# Designing a nanobody against a DUF192 domain-containing protein

The target, from a Pseudomonadota bacterium, is a DUF192 domain-containing protein, possibly just one domain of it: MSVGALRLLTGILIAGYSGGAVSAQDALTVVRRDGVAIYYQIELVDDPGSRTRGLMWRESLPRRTGMYFDFGRPQRVRMWMRNTLIPLDMLFVSEPGVLVDIKRNTSPGSLRLVGPSQAVRYVLEINGGEASEFDFTIGDRFILSQRRDPVHAK

The starting nanobody is: QVQLQESGGGLVQAGGSLRLSCATSTHISSIAGAAWFRQAPGKEREFVAVLVWRSGDTDYANSVKNRFTISRDNAKNTVYLQMNSLKPEDTAVYYCAARLGGYVGTIIEDYYNWGQGTQVTVSS

Predicted complex (target, then binder):
């Protein structure tokens, strides 16, 4: 556990002033292969509209926050930076919750499609540079804690 | 909403080639991208190829990479799927889909504008 995890919690506690920009109820724990846990507060997006909007037009993200995309099943996933104003790291996660690919410091505004050849279910988008700062590597495990109110599909 | 019409399907022997066309209903500078999906009997519709209109960027399903090529003719507002080295497992109804704006990619649930499909049958 690092001092950074404590700072993340402190930063999230002032989210009350930001109104609804970030859901403090959803948390993601990244357990590195060396056993160190890094905690993120995330906005979970799991429908086509929310996934398409993503982080468009956001001028900043607080440290150790991000957006966690759930595509519902393992599939070929591609992301882009359309209308995205800040560089992002994109972390591609398999259905069991294992990191399989990282696209670092993606270019704001780019329409290039990025993603791995492997099927994935989830993508975490965070500030560009944070994947390197926290030394996330292939094989790290992603553990989601979300609200108790499950969405009934279909 | 844009109307899409596929054509060019048919019966072809394994190892052969076929080119599918997807005509769009309008002067489609506002289309953000187009994709091909396919559905074999008894299977779910699956991603084949995508083209991002403005950048020209493309992506392909692993099963068709290096055999299929998506392209467009800007003057005709038509999207093509060139299918080479066809295999019996490529037998399916092929659907063209389009995005008018927003995300363009590989996820079937993100597409709301679909053609009626064209049958491709690859015999051994």
């Amino acid at each position: 556990m690092s001092v950074g995890a404590l700072r993340l919690l402190t930063g999230i506690l002032i989210a009350g002033y930001s109104g609804g920009a970030v859901s403090a109820q959803d948390a993601l724990t990244v357990v590195r292969r060396d056993g160190v846990a890094i905690y993120y507060q995330i906005e979970l997006v799991d429908d086509p509209g929310s996934r398409t909007r993503g982080l468009m037009w956001r001028e900043s993200l607080p440290r150790r926050t991000g957006m966690y995309f759930d595509f519902g099943r393992p599939q070929r996933v591609r992301m882009w930076m359309r209308n995205t104003l800040i560089p992002l790291d994109m972390l591609f996660v398999s259905e069991p919750g294992v990191l399989v690919d990282i696209k670092r410091n993606t270019s704001p505004g780019s329409l290039r499609l990025v993603g791995p050849s492997q099927a994935v279910r989830y993508v975490l988008e965070i500030n560009g540079g944070e994947a390197s700062e926290f030394d996330f590597t292939i094989g790290d495990r992603f553990i989601l804690s979300q609200r108790r109110d499950p969405v009934h599909a279909k | 909403q844009v109307q899409l019409q596929e054509s060019g399907g048919g019966l072809v022997q394994a190892g052969g080639s076929l080119r599918l066309s997807c005509a769009t209903s309008t002067h489609i500078s506002s289309i953000a991208g187009a994709a091909w999906f396919r559905q074999a009997p008894g299977k779910e519709r699956e991603f084949v190829a995508v083209l991002v209109w403005r950048s020209g960027d493309t992506d392909y399903a692993n099963s068709v990479k290096n055999r299929f090529t998506i392209s467009r003719d800007n003057a005709k507002n038509t999207v093509y799927l060139q299918m080479n080295s066809l295999k019996p497992e490529d037998t399916a109804v092929y659907y063209c889909a389009a995005r008018l704006g927003g995300y363009v990619g590989t996820i079937i649930e993100d597409y709301y504008n679909w053609g009626q499909g064209t049958q491709v049958t690859v015999s051994s």

The target site combines helical residues P48 and R51–R53, strand residue F69, and loops bearing F71, W80, L111, L113 and several arginines. Numbering runs sequentially along each chain, without an antibody scheme, and residues belong to the nanobody unless assigned to the target.

All complexes are computer models, and all outcomes are predictions drawn from them. Each trial is compared with the reference, the best design so far, initially the starting nanobody.

## Trial 1: D59N and G101T

With D59N and G101T, the design ranks far worse. In CDR2, D59 forms salt bridges with target R76 and R78, while G101 in CDR3 has no lasting contact. The variant cannot be placed reliably, perhaps because asparagine lacks the charge to pair with arginine.

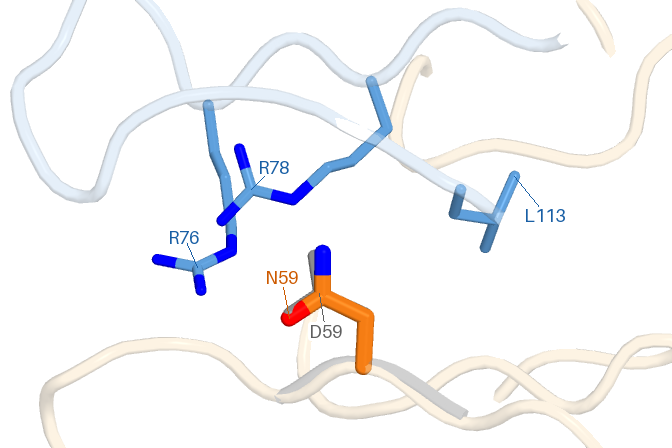
D59N on the reference pose near target R76, R78 and L113, with the old side chain gray, the new one orange and target residues blue. The close-ups each come from a single predicted structure, whose polar contacts are dashed; the text follows the consensus of the predictions, so the two can differ.

## Trial 2: R99D and I107V

R99D and I107V, both in CDR3, have a strongly negative predicted effect. I107 lies against target F71, Q75 and V77, whereas R99 has no regular partner. No dependable pose emerges. Valine may underfill this patch, although the charge reversal could also matter.

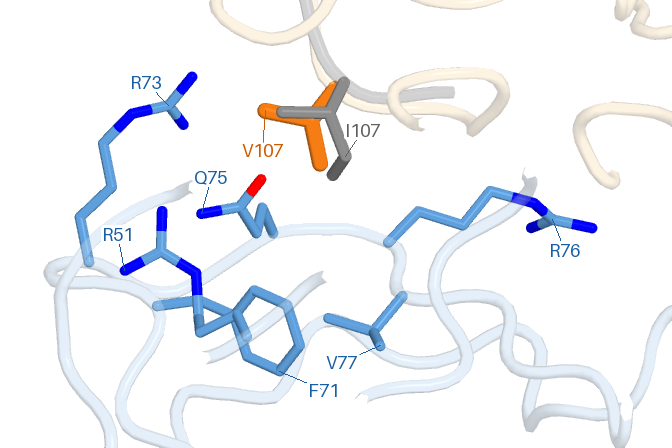
I107V beside target F71, Q75 and V77.

## Trial 3: D57E and D59E

The CDR2 replacements D57E and D59E rank much lower. D57 hydrogen-bonds to the backbone of target L113, and D59 pairs with target R76 and R78. Both charges survive, yet the pose becomes uncertain, suggesting that length matters at one or both positions.

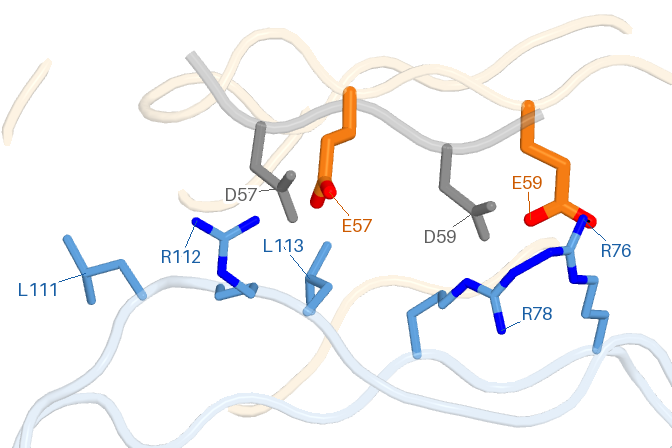
D57E and D59E near target R76, R78 and L113.

## Trial 4: D57Y and Y103L

Combining D57Y with Y103L makes the modelled interaction much weaker. Y103 in CDR3 touches target T52, R78 and W80 and hydrogen-bonds to the target R78 backbone. Leucine cannot make that side-chain bond, and tyrosine may crowd position 57. Without a trustworthy pose, neither explanation can be checked.

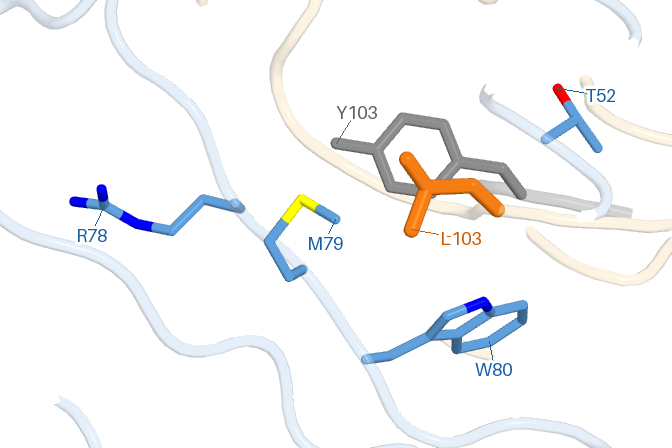
Y103L beside target T52, R78 and W80.

## Trial 5: Y103T and G105L

The design carrying Y103T and G105L ranks better and becomes the reference. T103 trades tyrosine's contacts for a hydrogen bond to the target R51 backbone, contact with target M56 and backbone pairing with target W80. Where G105 had no persistent partner, leucine rests against target W80 and L113, and its backbone bonds to that of target R78.

Elsewhere, A32 reaches target W80 and S55 engages target L111, while V104 leaves target W80 and N62 loses its bond to target S117. Backbone pairing and nonpolar burial plausibly explain the gain, but neither replacement can be credited alone.

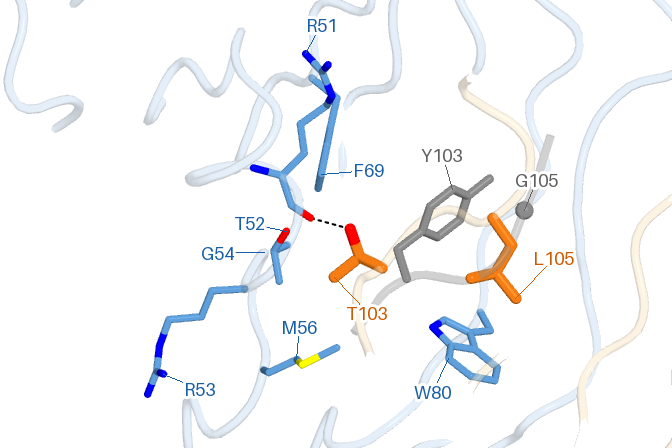
Y103T and G105L near target R51, M56 and W80, with the old binder laid onto the new pose.

## Trial 6: T58Y and T106Y

T58Y with T106Y ranks far lower. T58 in CDR2 only grazes target L113, but T106 in CDR3 hydrogen-bonds to the backbone of target R76 and R78. The variant finds no convincing placement, possibly because a bulky ring cannot fit so close to that backbone.

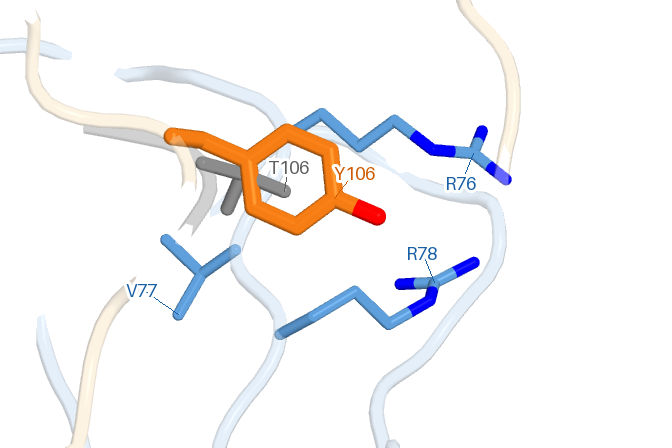
T106Y beside target R76, V77 and R78.

## Trial 7: G102I and T106K

For G102I and T106K, the predicted effect is strongly negative. The backbone of G102 in CDR3 bonds to target W80, and isoleucine may restrict its conformation. Lysine removes T106's hydroxyl and brings positive charge toward target R76 and R78. Either could explain the unresolved pose.

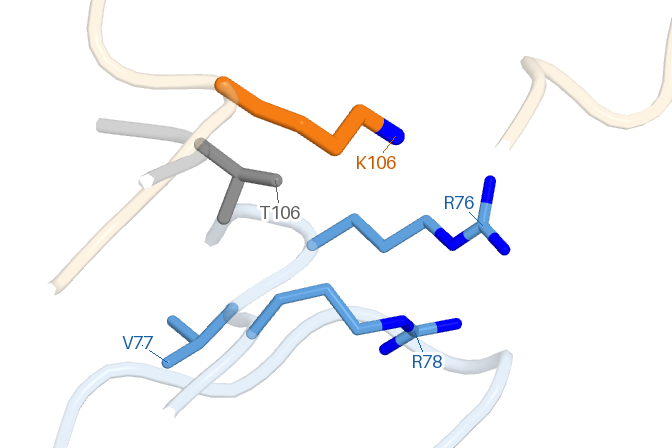
T106K beside target R76, V77 and R78.

## Trial 8: V52A and I108V

The modelled interaction gets stronger with V52A and I108V, and both enter the reference. In CDR2, A52 keeps valine's contacts with target W80 and L113. In CDR3, V108 merely brushes target R73 and Q75, as isoleucine did. D57 gains contact with target L113, so the smaller side chains may permit a closer fit.

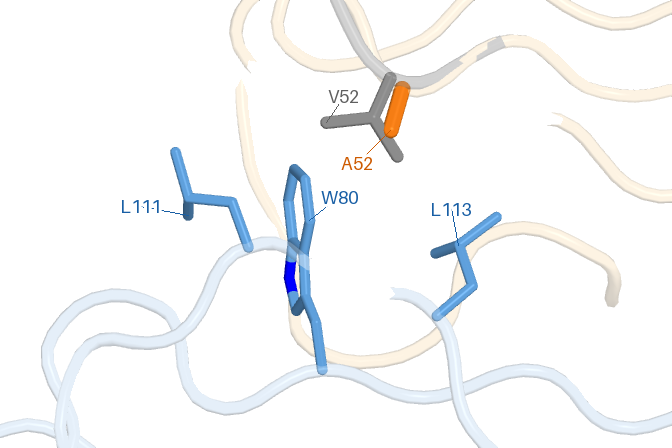
V52A near target W80, L111 and L113.

## Trial 9: A32S and V108T

A32S and V108T rank worse. S32 in CDR1 still touches target W80, and the T108 backbone gains a hydrogen bond to target Q75. T103 leaves target M56 and engages target T52 and F69. These contacts do not explain the decline, though partly burying new hydroxyls may carry a cost.

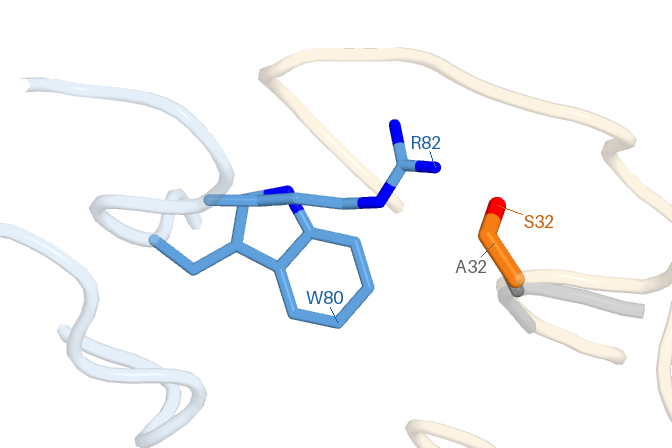
A32S near target W80 and R82.

## Trial 10: D57L and D110R

With D57L and D110R, the design ranks much lower. In this reference, D57 forms a salt bridge with target R112, while D110 in CDR3 forms one with target R51 and touches target P48. Both acids disappear, and R110 may repel target R51. No reliable complex results.

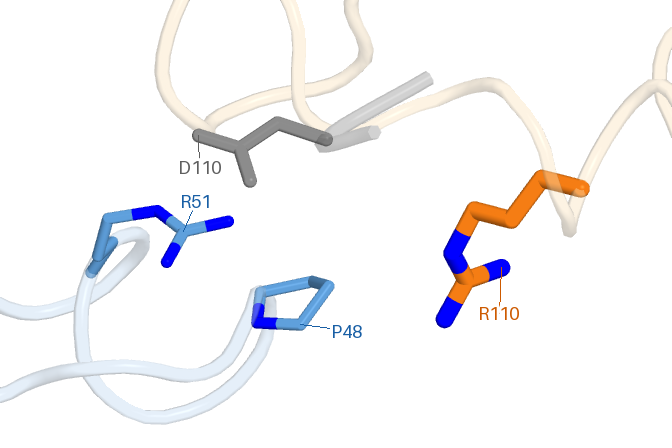
D110R on the reference pose near target P48 and R51.

## Trial 11: S55G and D57E

S55G and D57E leave the ranking essentially unchanged and are not retained. Glycine gives up S55's hydrogen bond and most of its contact with target L111. E57 keeps the bond to the target L113 backbone but loses the salt bridge with target R112. R54 gains contact with target W80 while nearing the like-charged target R82.

Glutamate is tolerated at 57 here, which casts suspicion on D59E in trial 3.

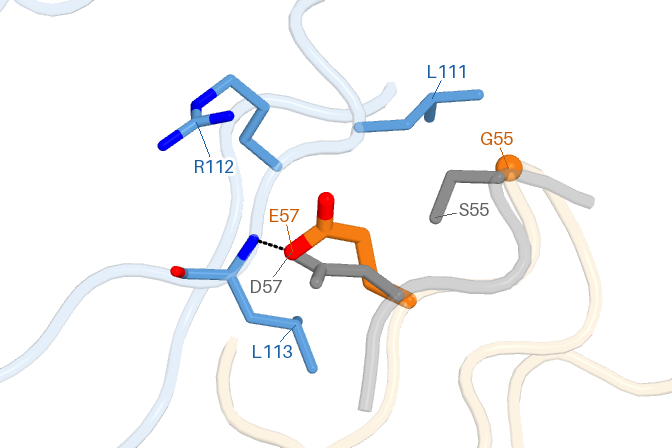
S55G and D57E near target L111, R112 and L113.

## Trial 12: T106N and D110S

The pair T106N and D110S ranks far worse, with no credible pose. Asparagine, though polar, may not reproduce threonine's bonds to the backbone of target R76 and R78. Serine cannot replace D110's salt bridge with target R51.

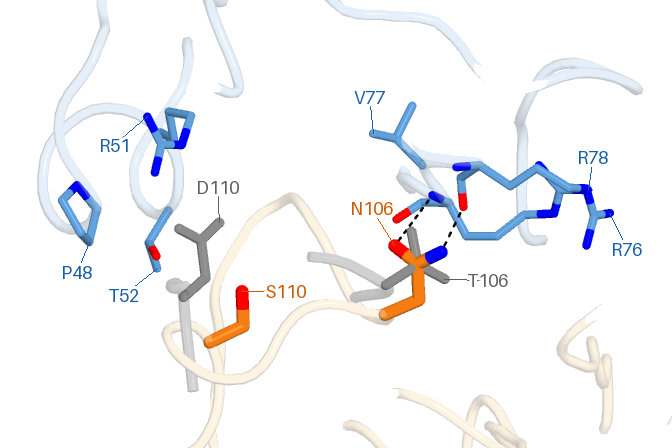
T106N and D110S near target R51, R76 and R78.

## Trial 13: S55R and D59E

S55R and D59E greatly weaken the modelled interaction. E59 retains the salt bridges with target R76 and R78. R55 touches target L111 and R112 but lacks serine's hydrogen bond, and D57 loses its salt bridge with target R112. Repulsion from R55 or strain from the longer E59 may be responsible, so intact bridges at 59 do not guarantee a good outcome.

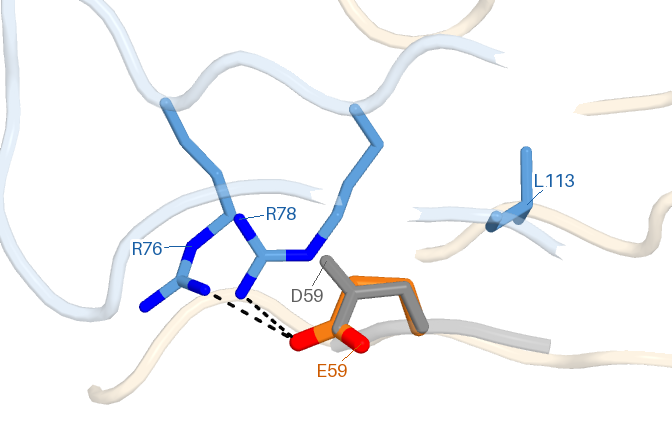
D59E near target R76, R78 and L113.

## Trial 14: D59S and L105P

The predicted effect of D59S and L105P is strongly negative, and the pose is indeterminate. Serine removes the charge facing target R76 and R78. Proline lacks a backbone NH, which may disrupt L105's pairing with target R78, and has less reach toward target W80 and L113.

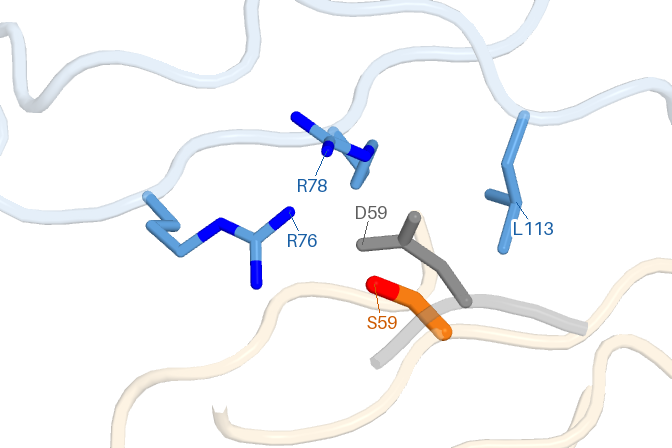
D59S near target R76, R78 and L113.

## Trial 15: G33A and Y112K

With G33A and Y112K, the design ranks higher and becomes the reference. Position 33 in CDR1 has no sustained target contact before or after, and K112 in CDR3 gives up tyrosine's contact with target P48. Meanwhile, T103 moves from target R51 and M56 to target T52 and F69.

A similar shift accompanied the decline in trial 9, so it is an insufficient explanation. The benefit may be indirect, perhaps through loop conformation.

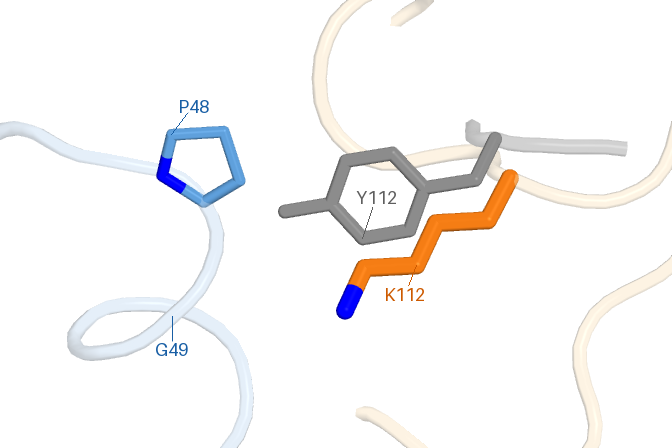
Y112K near target P48 and G49.

## Trial 16: D59V and I107Y

D59V together with I107Y ranks far lower and cannot be positioned with confidence. Valine offers target R76 and R78 no countercharge, and tyrosine may be too large where I107 meets target F71 and Q75.

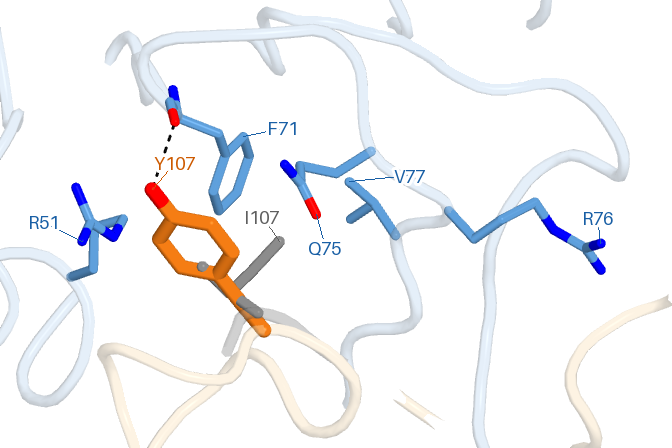
I107Y beside target F71, Q75 and V77.

## Trial 17: A32Y and D57S

A32Y and D57S make the modelled interaction weaker. Y32 keeps the contact with target W80 and adds a hydrogen bond to target R82. S57 still bonds to the target L113 backbone but no longer nestles against that residue. R54 approaches target R82, and T103 loses target F69. Repulsion and lost packing may outweigh the new bond.

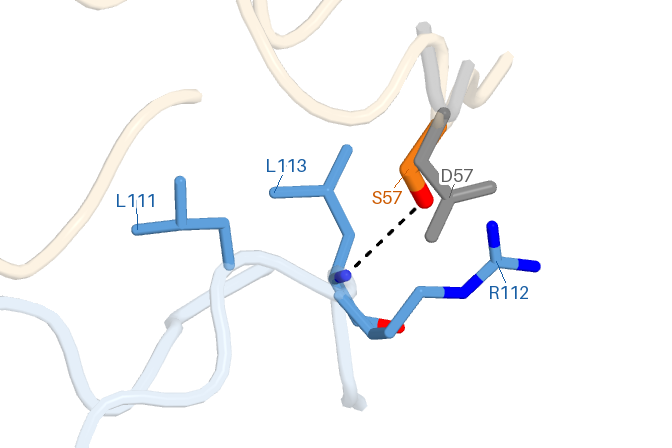
D57S near target L111, R112 and L113.

## Trial 18: T106I and I107L

Finally, T106I and I107L rank much worse, leaving the pose in doubt. Isoleucine keeps threonine's branching but lacks the hydroxyl for bonding to the backbone of target R76 and R78. Leucine, branched differently from I107, may fit less well against target F71 and Q75.

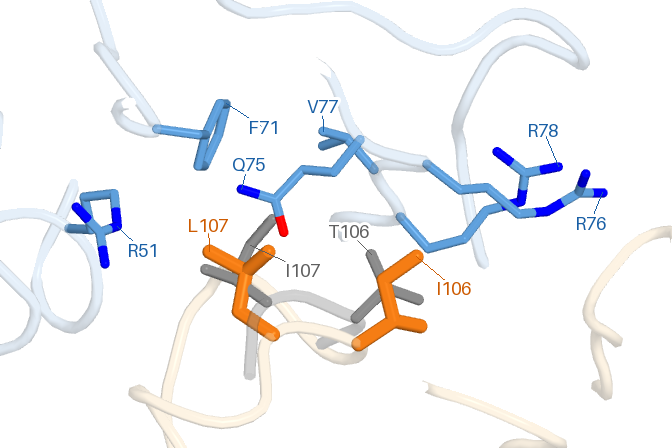
T106I and I107L near target F71, Q75, R76 and R78.

## The resulting design

The best design, from trial 15, carries G33A, V52A, Y103T, G105L, I108V and Y112K. It ranks far better than the start, and its interface is predicted with confidence.

Its sequence is: QVQLQESGGGLVQAGGSLRLSCATSTHISSIAAAAWFRQAPGKEREFVAVLAWRSGDTDYANSVKNRFTISRDNAKNTVYLQMNSLKPEDTAVYYCAARLGGTVLTIVEDYKNWGQGTQVTVSS

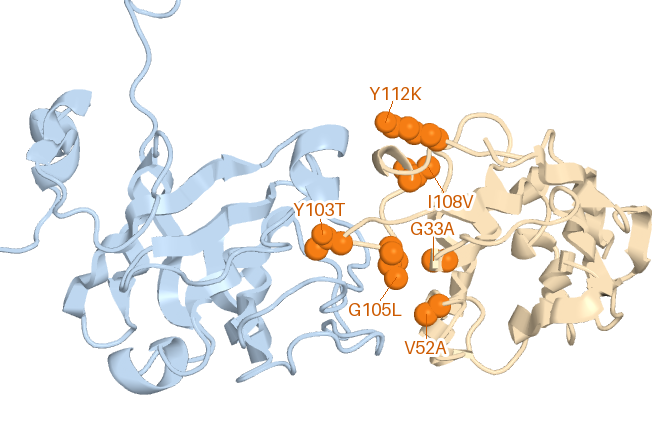
The final complex, with the target pale blue, the nanobody pale orange and side chains that differ from the start as orange spheres.

## What this target wants

The predictions favor a CDR3 that follows the target backbone from R76 to W80, with G102, a small polar T103, a hydrophobic L105 and the hydroxyl of T106. Nonpolar V104 meets target F69, F71 and M79, and I107 meets target F71 and Q75. Alanines at 32 and 52 suit the surface around target W80.

They also favor acids facing the target's arginines: D59 for R76 and R78, D110 for R51, and the untested E109 for R73. Position 57 appears more flexible, with aspartate or glutamate bonding to the target L113 backbone.

The predictions argue against replacing D59, T106, I107 or D110, even conservatively, since every variant altering one ranks far lower. They also suggest avoiding positive charge at 55, 106 and 110, near target arginines. Because all replacements come in pairs, these preferences for individual positions remain inferences.